# Side-chain replacements in a minibinder against a mycobacterial sigma subunit

The target, an RNA polymerase sigma subunit from Mycobacteriaceae, presents a mostly helical site where leucines, isoleucine and phenylalanine lie among charged residues. A binder has to cover the oily groups without burying a charge that has no partner. Here a 63-residue, two-helix minibinder was varied, each design being made from the best so far, the working design. All structures and binding outcomes below came from a model, and none was measured.

Target sequence: MPDIVFWVLSDAQLLASYVGGDGSAFEELFRRHHRRLYRVACTLSVNAQDAEDALQEAMISACRGASRFRHDASVLTWLTRILINACTERMRKSLKAQTADIADLADADLDTGGLSGEQDTAVVISRALQRLPVGQRAAVFLVDMHGYSVSQAAAMLGVAEGTIKSRCARGRLSLAAALGYLCPAREV

Starting binder: SDEEFERELSMLAFFYFQVYRQLKYLEDNGDDEDEEVKEEKEEFKEELKMLKKMMIEAIKEYQ

A model of the two together, with the target as the first chain:
């Protein structure tokens, strides 16, 4: 159907409408946040297929848990927490079968072709990020990329604030060391 | 300061990585004949170039 429907409802109103029986309300809620949630999944997943699967799993979980949303956080924060948990669980399962997933990550990044100069940069950055323990990667992502406070990130990841601070410090240092090659200190 | 540089570089690296993963997804799964897909790919490519330049500038200024 080519009809355009404009929803002016807040996230909380959409979620309440879904709980009240309007299935289309969750579709709008998901559409509204899809790009942001997909970015989270991509950062926390081994490859694009795994990110897509994690997002689908998280959306199913959100649908099932919608009636238990407590309104003590934003709907986006709640959705993001569900997604991070799904990605983390999938990463743990992937590590048990990691030989194929590690090979796919390295080879897929090298096989994309067509962006020769940017491909080299993308490979270095991708490897640097994927070498971070998933906890460090998640902490730096939430704080540095999305601008969450240390307190917010701690609540989202279910760890102490001190853990977020140390994970961010270590992750930032590792990334800076890996990316120094982009601008050598001197020319020979 | 060291912390400000490290934070900025980390932010740029994550953003670059996310844009790169989105471009790769479109290249692998997008309809090459869809005009919106073509435009989105070009926008991501320009963003990657800009983000790389920003990382280089940050490192240069810190040195």
């Amino acid at each position: 159907m080519p009809d355009i429907v404009f929803w002016v409802l807040s996230d909380a109103q959409l979620l309440a409408s879904y709980v009240g029986g309007d299935g289309s309300a969750f579709e709008e809620l998901f559409r509204r946040h899809h790009r942001r949630l997909y970015r989270v999944a991509c950062t926390l997943s081994v490859n694009a297929q795994d990110a897509e699967d994690a997002l689908q799993e998280a959306m199913i979980s959100a649908c099932r848990g919608a009636s238990r949303f407590r309104h003590d956080a934003s709907v986006l924060t709640w959705l993001t927490r569900i997604l991070i948990n799904a990605c983390t669980e999938r990463m743990r399962k992937s590590l048990k079968a990691q030989t194929a997933d590690i090979a796919d990550l390295a080879d897929a990044d090298l096989d994309t072709g067509g962006l020769s100069g940017e491909q080299d940069t993308a490979v270095v950055i991708s490897r640097a990020l994927q070498r971070l323990p998933v906890g460090q990667r998640a902490a730096v992502f939430l704080v540095d990329m999305h601008g969450y406070s240390v307190s917010q990130a701690a609540a989202m990841l279910g760890v102490a604030e001190g853990t977020i601070k140390s994970r961010c410090a270590r992750g930032r240092l590792s990334l800076a060391a890996a990316l120094g090659y982009l601008c050598p200190a001197r020319e020979v | 300061s060291d912390e400000e540089f490290e934070r900025e570089l980390s932010m740029l690296a994550f953003f670059y990585f996310q844009v790169y993963r989105q471009l790769k997804y479109l290249e692998d799964n997008g309809d090459d004949e869809d005009e919106e897909v073509k435009e989105e790919k070009e926008e991501f490519k320009e963003e990657l170039k800009m983000l790389k330049k920003m990382m280089i500038e940050a490192i240069k200024e810190y040195q």

Replacements are always in the binder, and any residue numbered above 63 is the target's.

## Arginine 7 to tyrosine, phenylalanine 17 to arginine, arginine 21 to histidine, lysine 52 to leucine

Arg7 formed a salt bridge with target Asp144, Phe17 lay against Ser126 and Leu129, and Lys52 hydrogen-bonded to Thr121. Arg21 had no steady partner. Predicted engagement waned sharply, and no reliable pose emerged. Losing a salt bridge and putting charge beside a leucine could both have contributed.

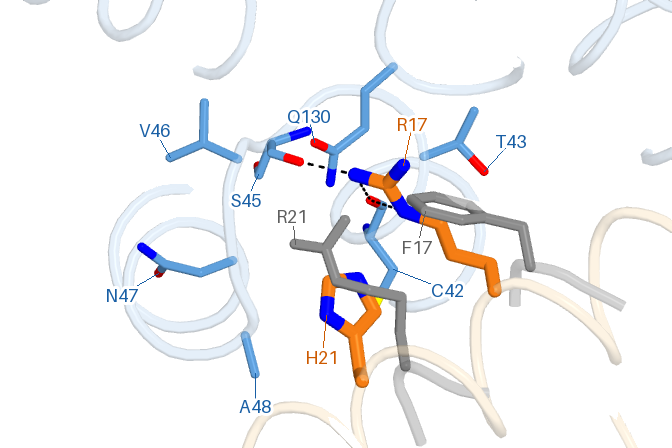
Arginine 17 and histidine 21 near target Cys42, Thr43 and Gln130, with old side chains gray, new ones orange and target residues blue. Throughout, dashed lines are the polar contacts of just the one model drawn; some don't hold up in repeat predictions, and the text doesn't count them.

## Leucine 48 to valine

Leu48 made no lasting contact with the target. With valine in place, the binder was predicted to match the working design. Val48 only grazed Glu118, so little apparently depended on this side chain.

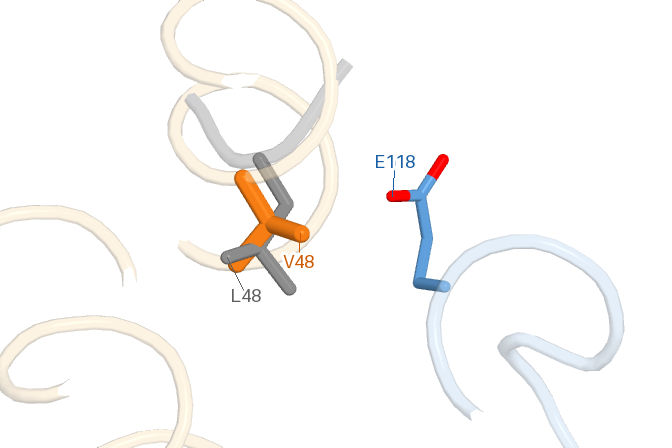
Leucine 48 to valine beside target Glu118.

## Phenylalanine 14 to tyrosine, tyrosine 20 to arginine, glutamine 22 to asparagine, isoleucine 56 to methionine

Phe14 sat among target Leu129, Arg137, Val140, Phe141 and Met145. Tyr20 touched Ala122, Ile56 touched Leu182, and Gln22 brushed the target's Arg39. This design was predicted to bind far worse, and the model could not place it. A hydroxyl in the largely nonpolar pocket around position 14 was one possible cause among several.

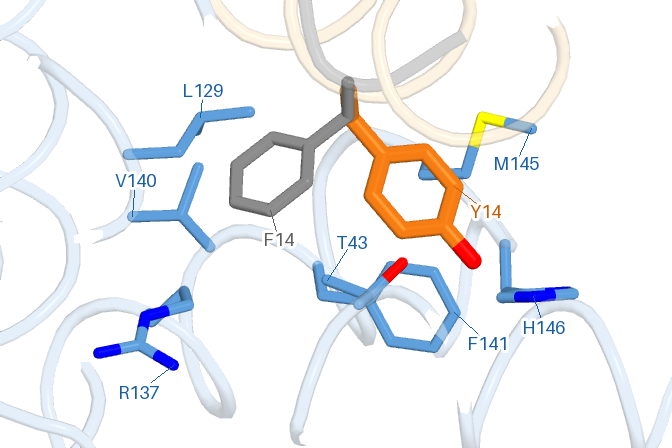
Tyrosine 14 amid target Leu129, Arg137, Val140, Phe141 and Met145.

## Alanine 13 to glycine, tyrosines 16 and 20 to phenylalanine, lysine 49 to arginine

Ala13 lightly touched target Ile125, Leu129 and Leu179, both tyrosines rested on Ala122, and Lys49 grazed Glu118. Computed affinity was essentially unchanged. Both phenylalanines kept Ala122, and Phe16 and Arg49 leaned on Glu118, while Lys52 lost its bond to Thr121. The rings seemed to matter more than their hydroxyls. The starting binder remained the working design.

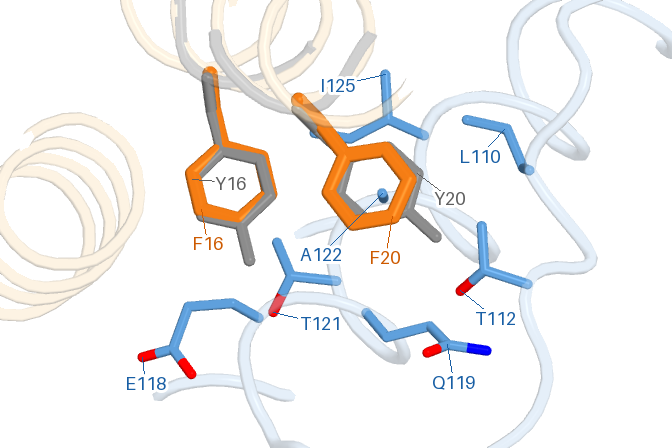
Phenylalanines 16 and 20 against target Glu118, Gln119, Thr121, Ala122 and Ile125.

## Serine 10 to isoleucine, phenylalanine 15 to isoleucine, leucine 48 to threonine, isoleucine 59 to methionine

Ser10 lay against target Asp144 and Ile59 against Leu182 and Cys183, whereas Phe15 skimmed Met145 and Leu48 was free. The predicted result was a large loss of binding, with no dependable pose. A branched hydrocarbon at position 10 may have crowded the aspartate, although it was never tested alone.

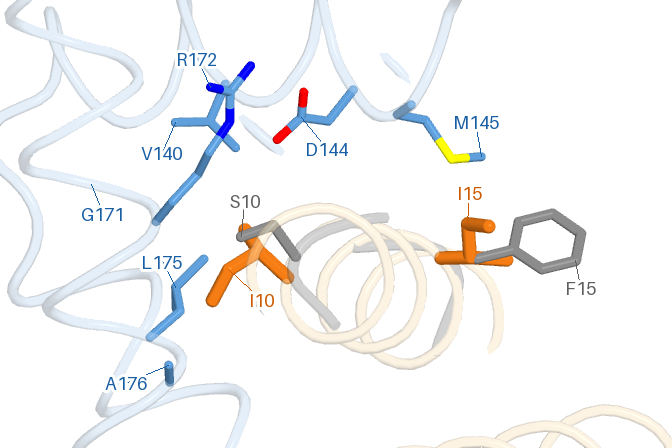
Isoleucines 10 and 15 near target Asp144, Met145 and Arg172.

## Phenylalanine 5 to isoleucine, alanine 13 to tryptophan, phenylalanine 15 to isoleucine, lysine 52 to asparagine

Phe5, Ala13 and Phe15 touched the target only lightly, while Lys52 contacted Thr121 and Leu182. Modelled engagement fell steeply, leaving the pose uncertain. The tryptophan was a natural suspect, since it put the largest side chain where a methyl group already reached the target.

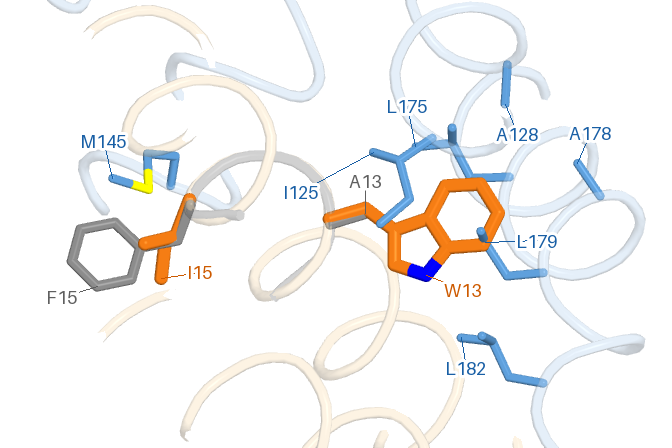
Tryptophan 13 and isoleucine 15 near target Ile125, Met145, Leu175 and Leu179.

## Alanine 13 to leucine

The methyl of Ala13 just reached target Ile125, Leu129 and Leu179. With leucine there, the binder was predicted to fall far short of the working design and had no convincing pose. Leucine suited these neighbours chemically, so the likely problem was room: it may have propped the helices apart.

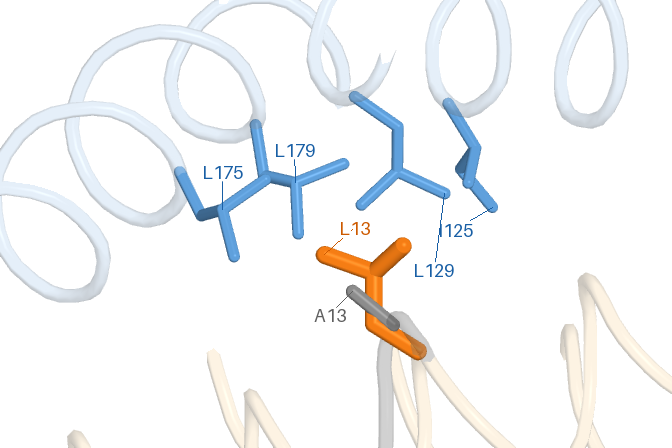
Leucine 13 facing target Ile125, Leu129, Leu175 and Leu179.

## Arginine 7 to tyrosine, glutamate 40 to aspartate, lysine 52 to threonine, glutamine 63 to lysine

Arg7 paired with target Asp144, Lys52 bonded to Thr121, and Gln63 bonded to the Cys183 backbone. Glu40 brushed the target's Arg35. Relative to the working design, this one was expected to bind much worse, and no trustworthy complex formed. Disturbing three polar links together may have been too much.

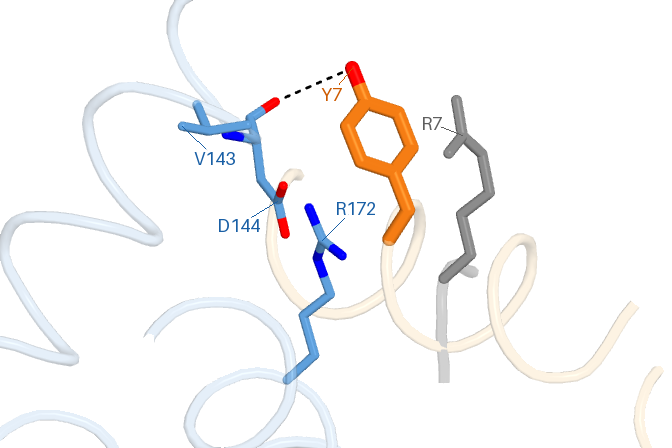
Tyrosine 7 near target Val143, Asp144 and Arg172.

## Phenylalanine 14 to leucine

Phe14 occupied the target pocket lined by Leu129, Arg137, Val140, Phe141 and Met145. The replacement brought a large gain in predicted affinity and became the working design. Leu14 kept the four nonpolar partners and exchanged Arg137 for Asp144. Nearby, Ala13 and Phe17 settled onto Ile125, and Ser10 onto Arg172. The smaller side chain probably let the whole helix seat more closely.

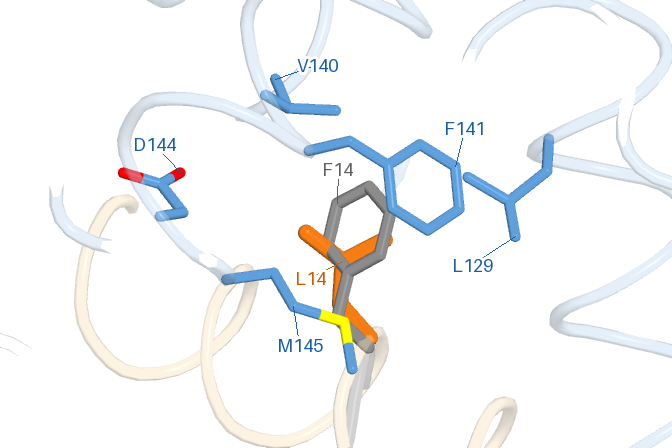
Phenylalanine 14 to leucine among target Leu129, Val140, Phe141, Asp144 and Met145.

## Phenylalanine 5 to methionine, arginine 21 to methionine, glutamate 57 to tyrosine, glutamate 61 to aspartate

In the new working design, Phe5 grazed target Ala176 and Arg21 grazed Ala108 and Asp109. Glu57 bonded to Thr77, and Glu61 sat near the like-charged Asp72. Predicted binding declined. The pose shifted, only Met5 of the four still touched the target, and the binder's Glu8 lost a salt bridge to Arg81. Those peripheral losses may explain the decline.

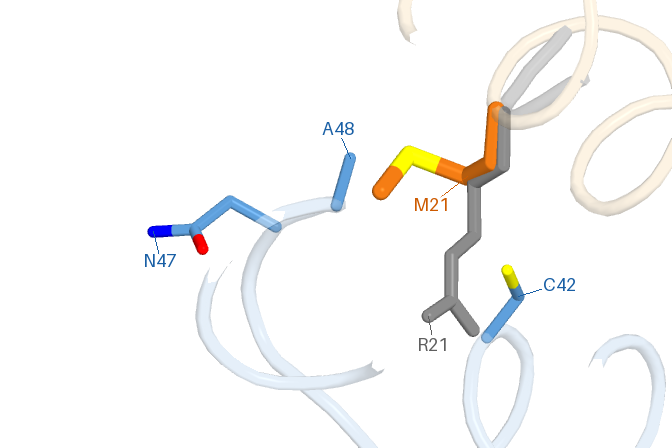
Arginine 21 to methionine near target Cys42, Asn47 and Ala48.

## Leucine 14 to methionine

Leu14 contacted target Leu129, Val140, Phe141, Asp144 and Met145. Computed engagement weakened. Met14 kept all but Asp144, and several contacts from the binder's second helix disappeared. Hydrophobicity alone seemed insufficient, and a compact, branched chain probably fitted better than a long, flexible one.

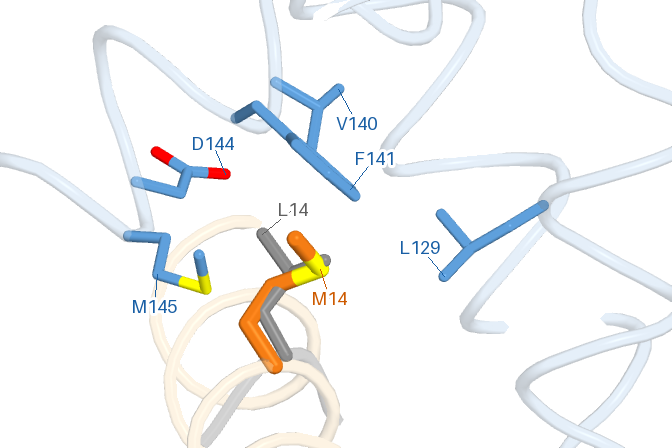
Methionine 14 among target Leu129, Val140, Phe141, Asp144 and Met145.

## Phenylalanine 15 to leucine, leucine 48 and lysine 49 to histidine, isoleucine 59 to serine

Phe15 now lay on the target's Leu44 and Ile84, Leu48 and Lys49 met Glu118, and Ile59 covered Leu182 and Cys183. With these replacements, the binder was expected to trail the working design by far. Leu15 kept only the target's Leu44, the histidines made little or no contact, and Ser59 hardly reached its neighbours. Gln63 also lost its bond to Cys183, suggesting that the second helix had lost a nonpolar anchor.

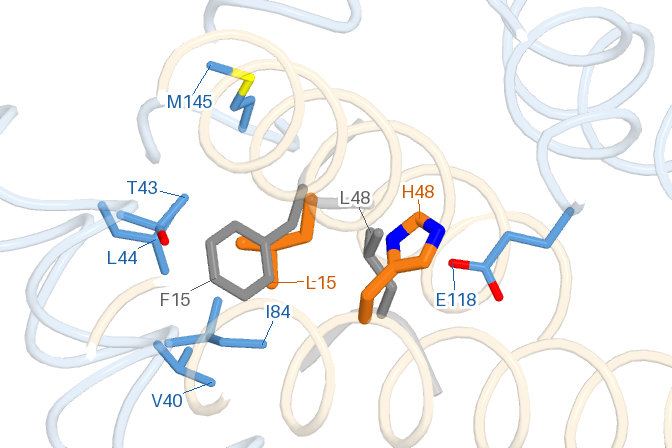
Leucine 15 and histidine 48 with target Leu44, Ile84 and Glu118.

## Leucine 14 to proline, phenylalanine 15 to histidine, isoleucine 56 to glutamine, glutamate 61 to histidine

Leu14 filled its pocket, Phe15 touched the target's Leu44 and Ile84, Ile56 touched Leu182, and Glu61 neighboured Asp72. This design was predicted to bind about as well as the working design, but in a different pose. Pro14 moved to Leu179 and Leu182, while Gln56 bonded to the backbone of Val143 and Asp144. The tie therefore did not show that proline suited the original pocket, and the design was not kept.

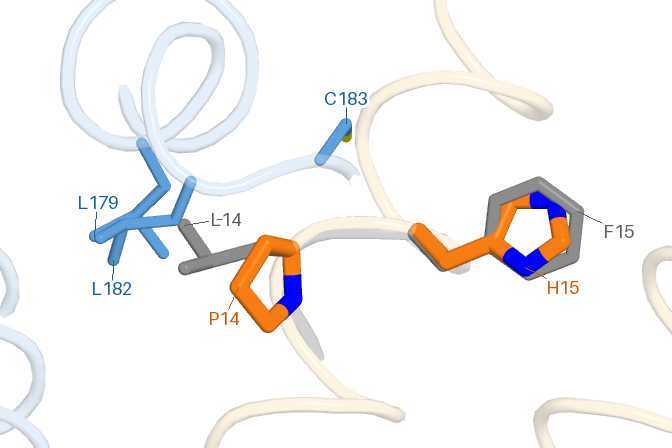
Proline 14 and histidine 15 by target Leu179, Leu182 and Cys183.

## Methionine 11 to aspartate, leucine 14 to arginine, glutamate 40 to histidine, methionine 55 to tyrosine

Met11 and Leu14 both touched target Asp144, Glu40 paired with the target's Arg39, and Met55 skimmed Ile125 and Leu182. Predicted affinity dropped heavily, and no pose was credible. Asp11 would have faced a like charge, and Arg14 would have carried charge into an oily pocket, so either could have been responsible.

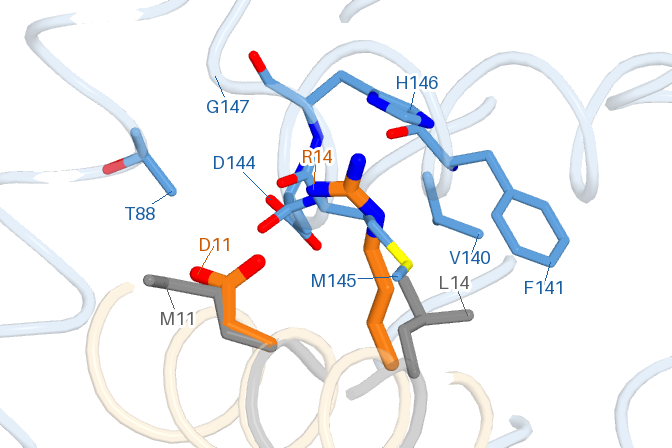
Aspartate 11 and arginine 14 near target Val140, Phe141, Asp144 and Met145.

## Glutamate 57 to tyrosine

Glu57 hydrogen-bonded to target Thr77. The modelled result was parity, so the working design stood. Tyr57 bonded to Asp72 instead and lay against Ala73, apparently an even trade. The earlier decline involving this tyrosine therefore probably depended on its companion replacements.

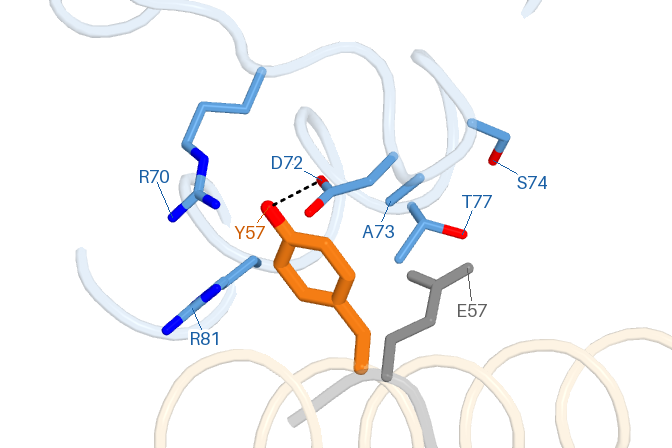
Tyrosine 57 beside target Asp72, Ala73 and Thr77.

## Phenylalanine 15 to arginine, glutamine 22 to asparagine, isoleucine 56 to valine, lysine 60 to arginine

Phe15 rested on the target's Leu44 and Ile84, and Gln22 brushed the target's Thr43. Ile56 and Lys60 touched Leu182 and Cys183, respectively. Predicted engagement strengthened, and all four replacements were carried forward. The pose shifted, leaving Arg15 and Asn22 without steady partners and Val56 in light contact, while Arg60 kept Cys183. These contacts did not explain the gain.

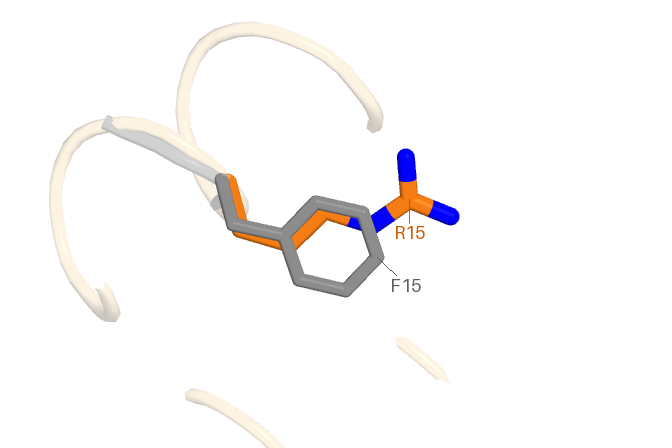
Phenylalanine 15 to arginine, with no target residue close enough to draw.

## Glutamate 6 to leucine, alanine 13 to valine, leucine 14 and phenylalanine 17 to tyrosine

Glu6 lay along target Arg172 and Leu173, Ala13 and Phe17 shared Ile125, and Leu14 held the pocket. So altered, the binder was predicted to underperform the working design. Val13 and Tyr14 reached more target residues, and Tyr14 bonded to the Arg137 backbone, but Ser10 lost its hydrogen bond to Asp144. Added bulk probably disturbed the seating of the helix, consistent with the earlier results at positions 13 and 14.

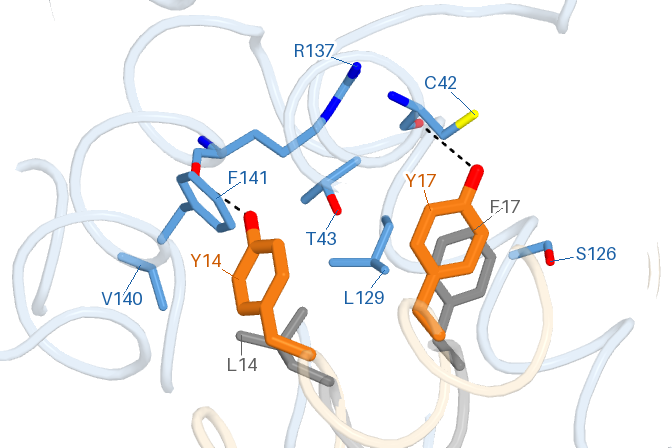
Tyrosines 14 and 17 near target Thr43, Leu129, Arg137 and Phe141.

## Glutamate 6 to tyrosine, arginine 21 to glycine, tyrosine 25 to aspartate, leucine 26 to alanine

Glu6 touched target Arg172 and Leu173, and Arg21 now bonded to the backbone of the target's Cys42. Tyr25 and Leu26 had no stable partners. This design was predicted to bind better than the working design, and it was kept. Tyr6 extended to Ala176, and Asp25 formed salt bridges with the target's Arg35 and Arg39. Binder Asp28 and Asn22 engaged the target's Arg35 and Arg36, respectively, and Arg7 regained Asp144. Charge complementarity and the broader ring both plausibly helped, but neither was isolated.

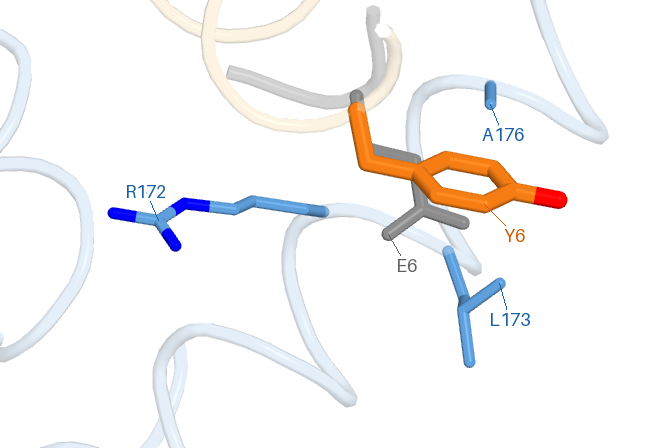
Tyrosine 6 against target Arg172, Leu173 and Ala176.

## The resulting binder and its interface

That last design was the best overall, with a confidently modelled interface and far stronger predicted binding than the start. It carried Tyr6, Leu14, Arg15, Gly21, Asn22, Asp25, Ala26, Val56 and Arg60.

Final binder: SDEEFYRELSMLALRYFQVYGNLKDAEDNGDDEDEEVKEEKEEFKEELKMLKKMMVEAIREYQ

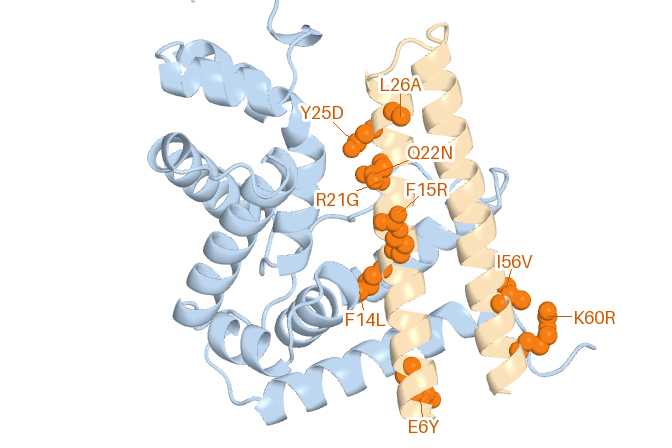
The final complex, with the target pale blue, the binder pale orange and side chains that differ from the start as orange spheres.

The predictions favored a closely seated first helix. The clearest evidence, from single replacements, was for leucine at binder position 14, in the target's Leu129, Val140, Phe141 and Met145 pocket, and a small residue at 13 against Ile125. Combined replacements were consistent with aromatic rings at 16, 17 and 20 over the target's Glu118 to Leu129 stretch, a ring at 6 by Leu173, and isoleucine at 59 on Leu179, Leu182 and Cys183.

Around that core, the favored design placed Arg7 and Ser10 against target Asp144, and acids at 25 and 28 against the target's arginines. The predictions argued against bulk at 13, larger or charged side chains at 14 and, less certainly, an acid facing Asp144 or a small polar residue at 59.